# Fitting a minibinder to a plasmid stabilization system protein

A phenylalanine on a β-strand was the most distinctive residue of this site, which ran from there across a helical surface of leucines edged with glutamates. The target was a plasmid stabilization system protein from Lacipirellulaceae, and the binder an 88-residue miniprotein that met it with its second and third helices. All structures were computed, and every change in binding is a prediction rather than a measurement.

Target: MSYSVFVTEEAQRQLLSSAVWWAQHRSVEQAERWLAGFESSIAGLSENADRHLLAAEDGSFDFDLRQLNFGVSGKPTHRALFRIHGSVVEVLAVRHLSQRDLKSGDL

Starting binder: DEDEEEEEFFELFEELGKLVKGASEKEQKLIKLLLRLFFFTTRFNVKVDDDEDDKERKKERKFRWKRSRYRILKEILKIIKEVKEKDK

Predicted complex (target, then binder):
């Protein structure tokens, strides 16, 4: 099944914050690689969103919350949290893997 | 309302152009990175909007999407200004 992908405003802010962190604490080149990893992973969701595992937070939502891990050079550092709503994949959040579990009030 | 929104975007892009012209090579790379993020997320969200069947929901989604685009671009400008101030 083919999906259209939507990135919420909150997820975009989280992407901005993380990209700036990479650029300032590592390098712009690492930030570019990290963002390319996100872009590639999200593009793949158009074909495979329903194959991703439910997030650890799944019992806390009235929908199936799924996650996709991504990072730099094959090492995951972050996860994109998303749901499937009809033919649309909504990316709801982008968080560092070390952050606490997402709660329904966070969305 | 649409004419006012387009003027607001144009003003933000004009300000961005001024920041780029005065930017160091490192700052220009950061600007390009953040704009890449802005445009590829815009591309995804525009595609979803075009697939909407309900005319009333489509109008509401377009309005919210345009306001969201403005807010994100404004945030990017704020980030660039903060980075440039720290580099002085």

Each design made swaps in the incumbent, the best binder so far, and was compared with it.

## The strand edge and the helical face

The first design, with isoleucine in place of both Phe44 and Asn45 and histidine in place of Ser68, was predicted to bind far worse. No reliable complex emerged. Phe44 had rested against the target's Val5, Ile42 and Ala43, while Asn45 and Ser68 had hydrogen-bonded to its Val7 backbone and Glu9. Isoleucine's side chain cannot supply such a bond.

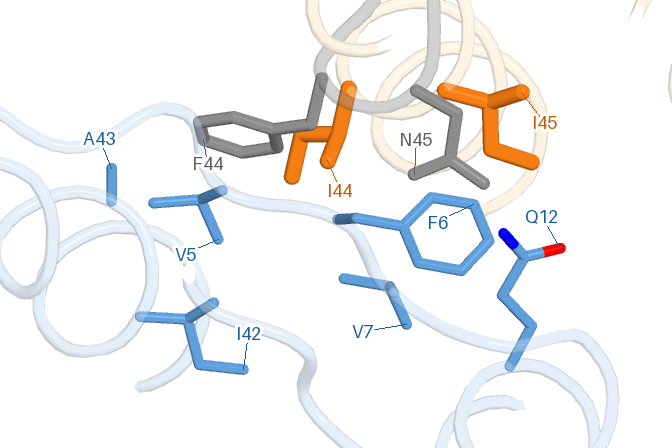
Isoleucines replacing Phe44 and Asn45 near target Val5, Phe6, Val7 and Ile42, with old side chains gray, new ones orange and target residues blue. Here and below, any dashes link polar atoms that lie close in one sampled model; a bond that most other predictions lack is treated as absent in the text.

With phenylalanine in place of Arg36 and asparagine in place of Arg69, computed binding fell sharply. The ring kept contact with target Leu35 and reached Ala36, but forfeited the salt bridge to Glu39. Asn69 only grazed target Gln12, and neither swap could be blamed separately.

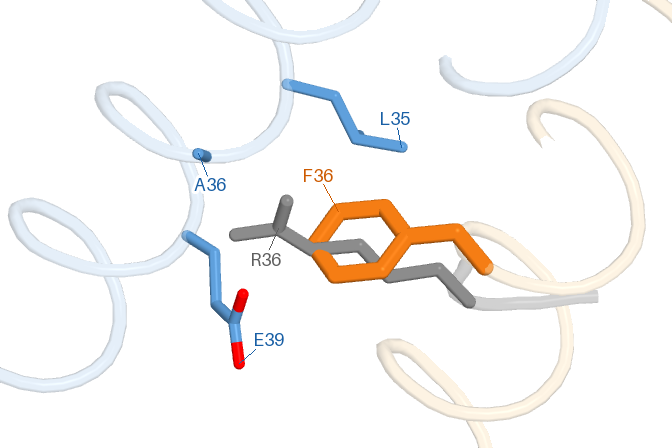
Phenylalanine replacing Arg36, beside target Leu35, Ala36 and Glu39.

Glutamate in place of Leu33, methionine in place of Leu37 and leucine in place of Ile76 had a strongly negative predicted effect, leaving no credible pose. The original residues had together covered target Leu15, Leu16 and Leu35. A carboxylate at 33 probably suited neither that nonpolar surface nor the adjacent target Glu32.

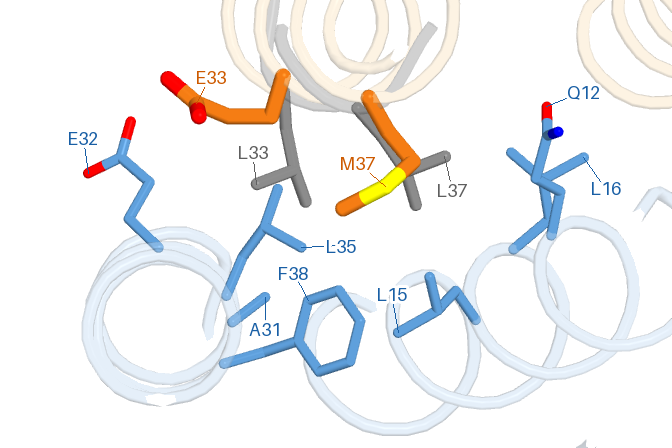
Glutamate 33 and methionine 37, overlaid on the earlier pose, near target Leu15, Leu16, Glu32 and Leu35.

Glutamate in place of Lys29, with tyrosine in place of Leu37, made binding far less likely by the model, which found no dependable placement. The first swap reversed a charge paired with target Glu29; the second may have crowded the target's leucines.

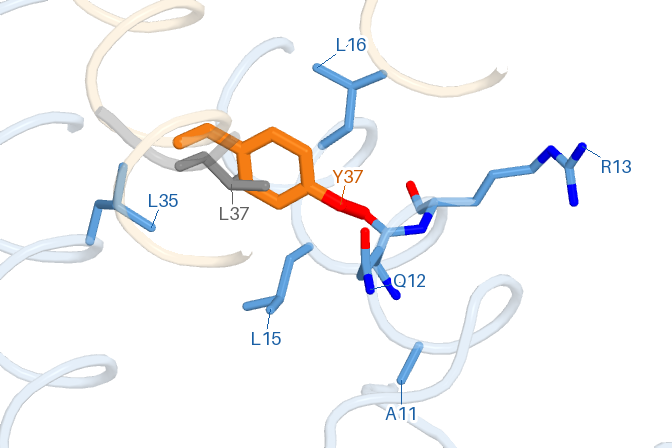
Tyrosine replacing Leu37, near target Leu15, Leu16 and Leu35.

## The third helix and its neighbours

Glutamate in place of Arg69 and tryptophan in place of Arg71 were predicted to impair binding severely. Position 69 made no lasting contact either way. Tryptophan lay against target Gln12 and Arg13 but could not replace the salt bridge to Glu9, and the binder's Thr41 lost its hydrogen bond to Gln12.

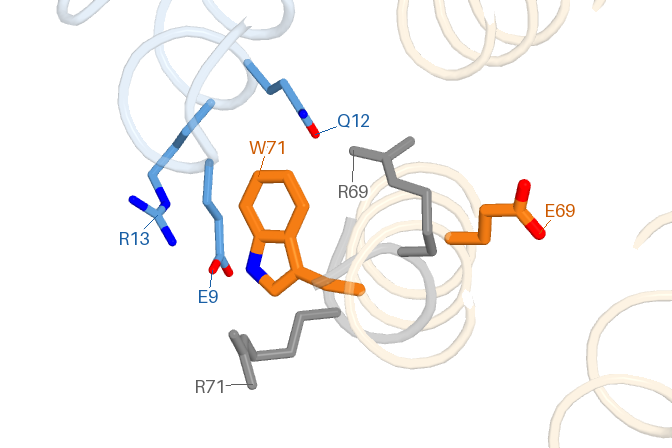
Tryptophan 71 and glutamate 69, with target Glu9, Gln12 and Arg13.

Computed binding went down with arginine in place of Phe40 and phenylalanine in place of Ile79. Arginine paired with target Glu39 but abandoned Phe38, while the new ring spread from target Val20 to Leu16 and Ser17. These gains apparently did not offset nonpolar packing lost along the second helix.

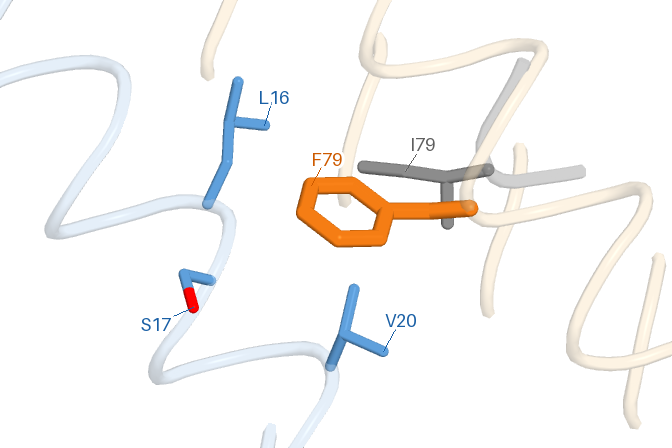
Phenylalanine replacing Ile79, beside target Leu16, Ser17 and Val20.

A design with lysine in place of Leu34 and methionine in place of Ile72 was predicted to bind much worse, and its position was uncertain. Leu34 had touched target Val20, an unpromising partner for a charge, and Ile72 had fitted against Glu9, Gln12 and Leu16.

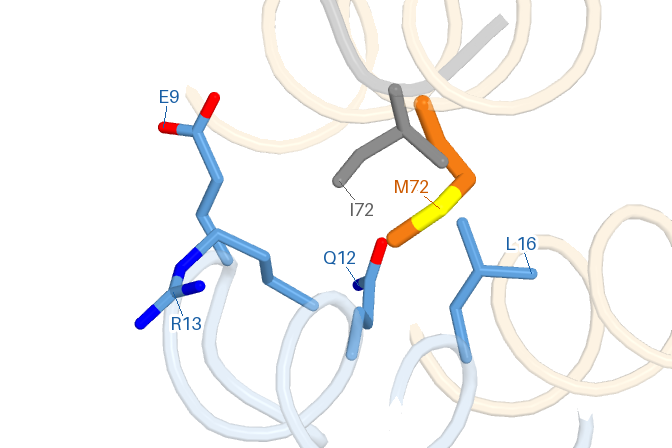
Methionine replacing Ile72, among target Glu9, Gln12, Arg13 and Leu16.

Isoleucine in place of each of Leu30, Leu33 and Trp65 was predicted to improve binding, and all three were carried forward. Ile30 settled onto target Ala23, which leucine had only brushed, and Ile65 came just within reach of Phe6. Ile33 kept target Glu32 but gave up Ala31 and Leu35, so the contacts explained the gain only partly.

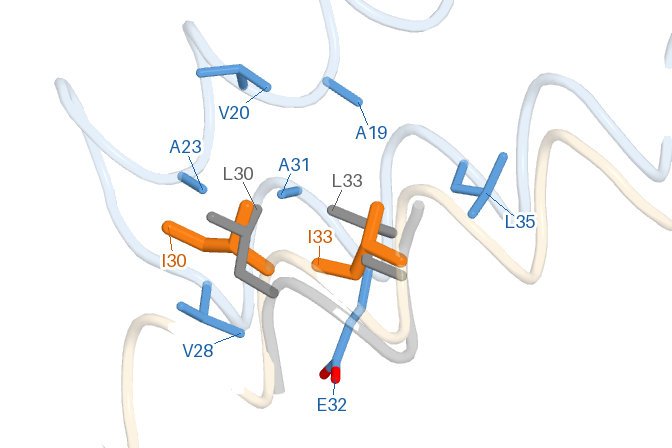
Isoleucines replacing Leu30 and Leu33, near target Ala23, Val28, Glu32 and Leu35.

## Polar contacts and the leucine patch

With leucine in place of Asn45 and lysine in place of both Ser68 and Arg71, the predicted effect was strongly negative. Lys71 preserved the salt bridge to target Glu9, but the hydrogen bonds from 45 to the Val7 backbone and from 68 to Glu9 vanished. As in the first design, losing these polar groups plausibly mattered.

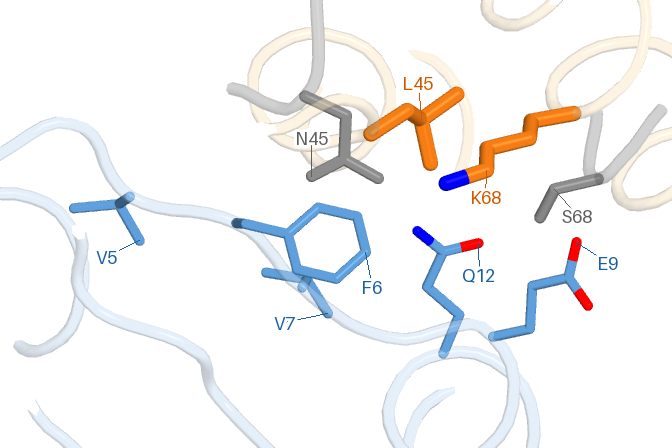
Leucine 45 and lysine 68, near target Phe6, Val7 and Glu9.

Threonine in place of Ile33 and lysine in place of Leu37 were predicted to impair binding greatly. No convincing complex formed, probably because a charge is costly to bury where Leu37 had met target Leu15, Leu16 and Leu35.

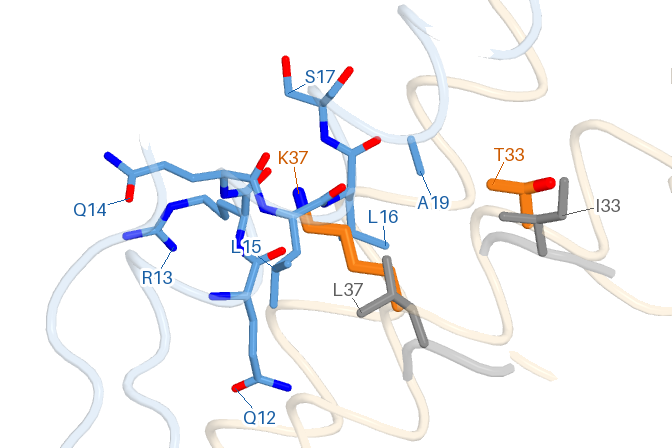
Lysine 37 and threonine 33, overlaid on the earlier pose, near target Leu15, Leu16 and Ala19.

Computed binding dropped steeply with leucine in place of Phe40 and alanine in place of Thr41. Leucine retained target Phe38 and Glu39 but not Ile42. Alanine, smaller than threonine and lacking its hydroxyl, lost the packing against target Val7 and Phe38 and the hydrogen bond to Gln12.

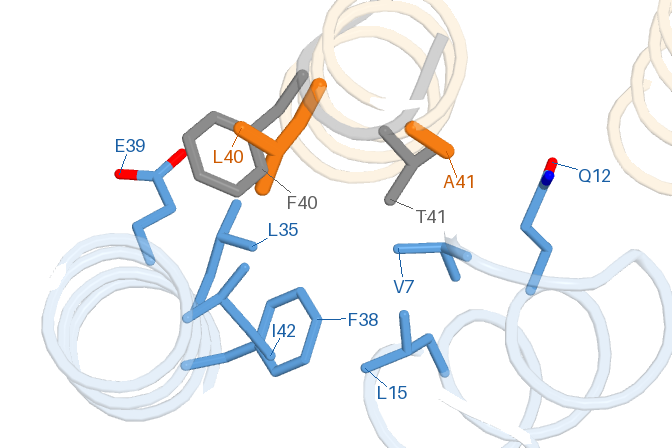
Alanine 41 and leucine 40, near target Val7, Gln12, Phe38 and Glu39.

Valine in place of Ile33, with methionine in place of Ile65, left predicted binding about the same, and the incumbent stayed. Valine made only glancing contacts around target Glu32, and methionine lost the faint touch on Phe6. Close packing seemed dispensable at both positions.

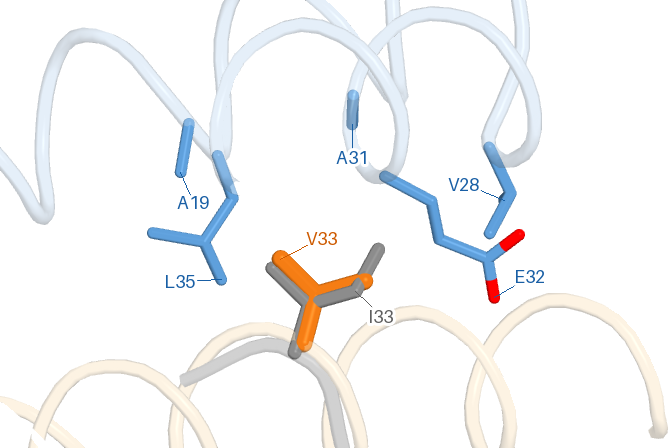
Valine replacing Ile33, near target Ala31, Glu32 and Leu35.

## The acidic rim and the middle of the second helix

Arginine in place of Lys29 and lysine in place of Arg36 had no clear predicted effect and were not kept. Arg29 formed salt bridges to target Glu29 and Glu32, while position 36 lost its bridge to Glu39. The changes may have cancelled, or these ion pairs may have been worth little.

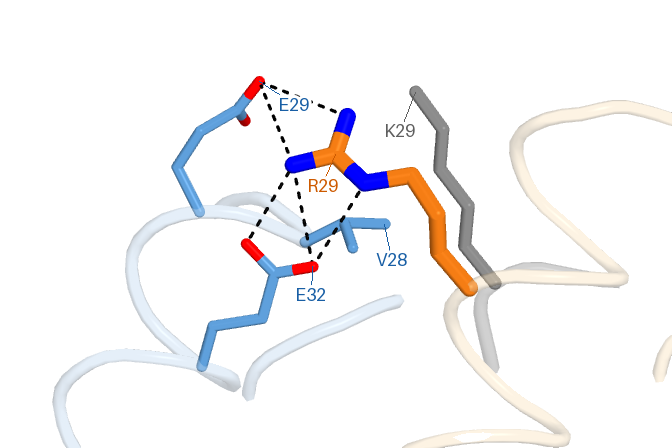
Arginine replacing Lys29, with target Val28, Glu29 and Glu32.

The design carrying arginine in place of Ile33 and aspartate in place of Glu75 was far less likely to bind, by the model, and had no trustworthy pose. Glu75 had only skimmed target Arg13 and Leu16. Although Ile33 had lain against target Glu32, position 33 appeared to prefer a nonpolar residue even to an opposite charge.

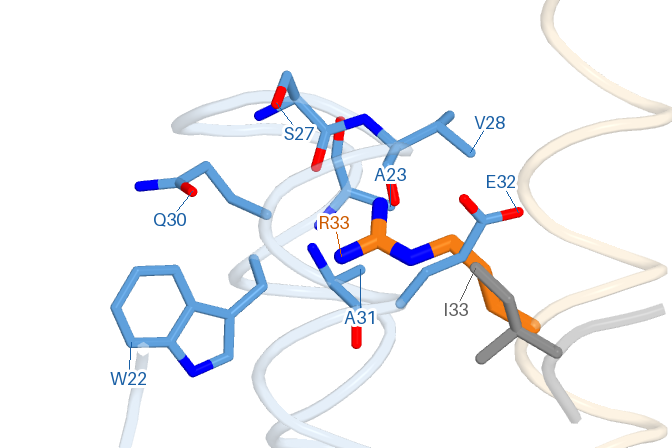
Arginine replacing Ile33, overlaid on the earlier pose, near target Val28, Ala31 and Glu32.

Computed binding went up with isoleucine in place of Leu37 and leucine in place of Phe40, giving a new incumbent. Ile37 kept target Leu15, Leu16 and Leu35, and Leu40 kept Phe38 and Glu39; such similar contacts did not explain the gain. Leu40's presence here suggested that alanine at 41 had caused the earlier drop.

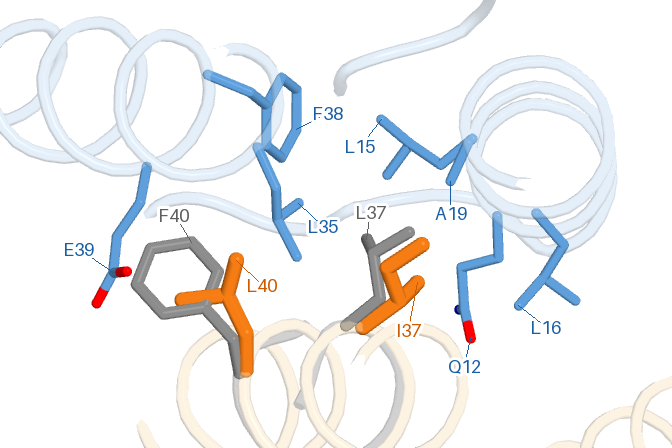
Isoleucine 37 and leucine 40, with target Leu15, Leu16, Leu35 and Phe38.

## The surface from Phe6 to Ile42 on the target

Lysine in place of both Phe44 and Arg71, with glutamine in place of Ile76, was predicted to bind far worse and could not be placed reliably. Charged or polar groups had replaced the nonpolar partners of target Val5, Ile42 and Leu16, a likely penalty.

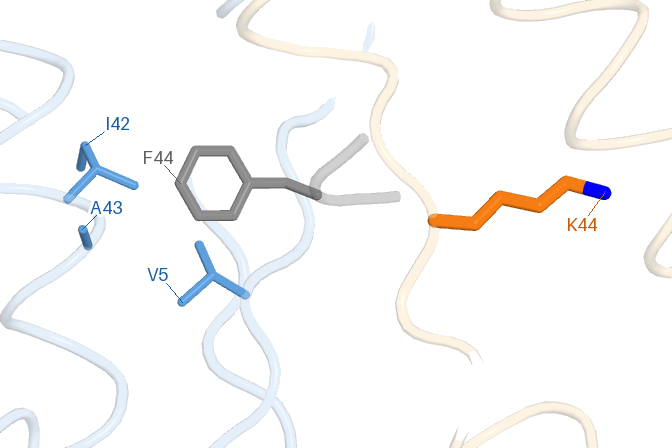
Lysine replacing Phe44, overlaid on the earlier pose, near target Val5, Ile42 and Ala43.

Alanine in place of both Leu40 and Val83 scarcely changed computed binding and was not adopted. Ala40 left target Phe38, and Ala83 lost slight contacts with Val20 and Gln24. Meanwhile the binder's Arg64 reached target Phe6 and Glu90, perhaps compensating.

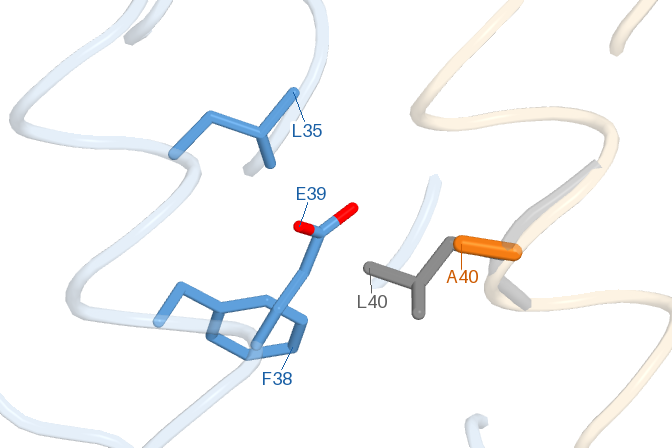
Alanine replacing Leu40, near target Leu35, Phe38 and Glu39.

The predicted effect of leucine in place of both Phe44 and Arg61 was positive, and this design became the incumbent. Leu44 kept only target Ile42, but Leu61 lay against Phe6, where arginine had made no lasting contact. The binder's Arg64 also touched Phe6 and paired with Glu90. Covering the ring may have helped, though neither swap was tested alone.

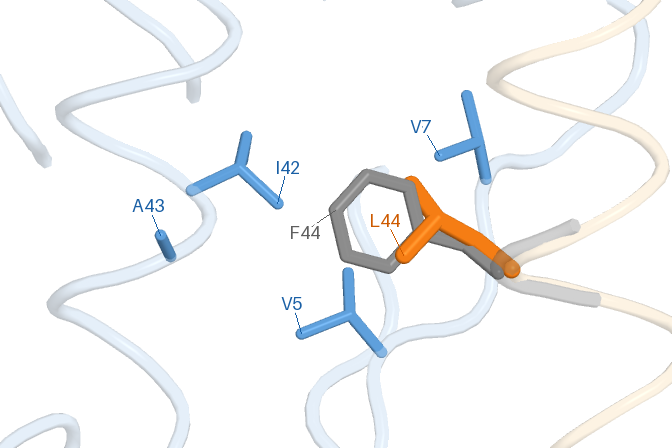
Leucine replacing Phe44, near target Val5, Val7, Ile42 and Ala43.

With leucine in place of Arg36 and alanine in place of Leu40, predicted binding was essentially unchanged, so the incumbent stood. The salt bridge to target Glu39 and the packing on Phe38 both disappeared, suggesting that neither was essential. Loss of that bridge was thus a poor explanation for the second design's decline.

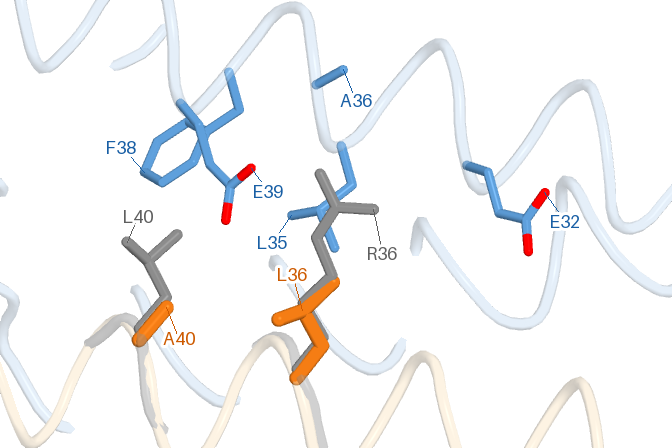
Leucine 36 and alanine 40, near target Leu35, Phe38 and Glu39.

## What the target wants

The best design carried isoleucine at 30, 33, 37 and 65 and leucine at 40, 44 and 61. It was predicted to bind far better than the starting binder, with a confidently modelled interface.

Final binder: DEDEEEEEFFELFEELGKLVKGASEKEQKIIKILLRIFFLTTRLNVKVDDDEDDKERKKELKFRIKRSRYRILKEILKIIKEVKEKDK

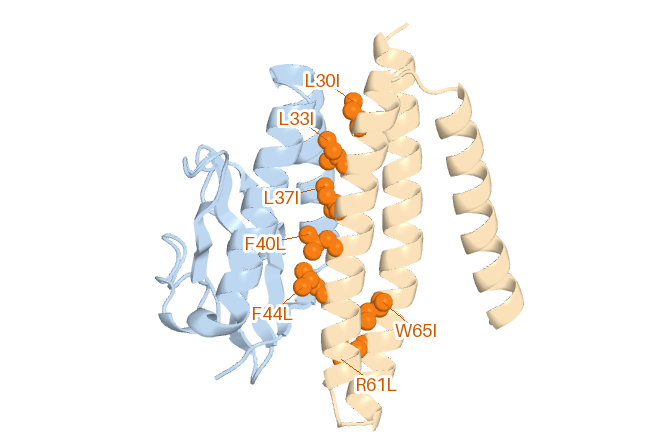
The final complex, with the target pale blue, the binder pale orange and side chains differing from the start as orange spheres.

The predictions favored branched aliphatic side chains along the binder's second helix: isoleucine at 37 against target Leu15, Leu16 and Leu35, isoleucine at 30 against Ala23, isoleucine or valine at 33, and leucine at 44 against Ile42. They also favored covering target Phe6 with the binder's Leu61, Arg64 and Ile65, and keeping its Leu34, Ile72, Ile76 and Ile79 over target Leu16 and Val20.

Among polar residues, they favored retaining the binder's Thr41 for target Gln12, Asn45 for the Val7 backbone and Arg71 for Glu9. Salt bridges from binder positions 29 and 36 seemed optional, and 40 tolerated alanine. They disfavored charges at 33, 34, 37 and 44, and even some nonpolar choices, such as methionine or tyrosine at 37 and isoleucine at 44, appeared only in designs predicted to bind far worse. Because swaps always came in groups, each preference remained an inference.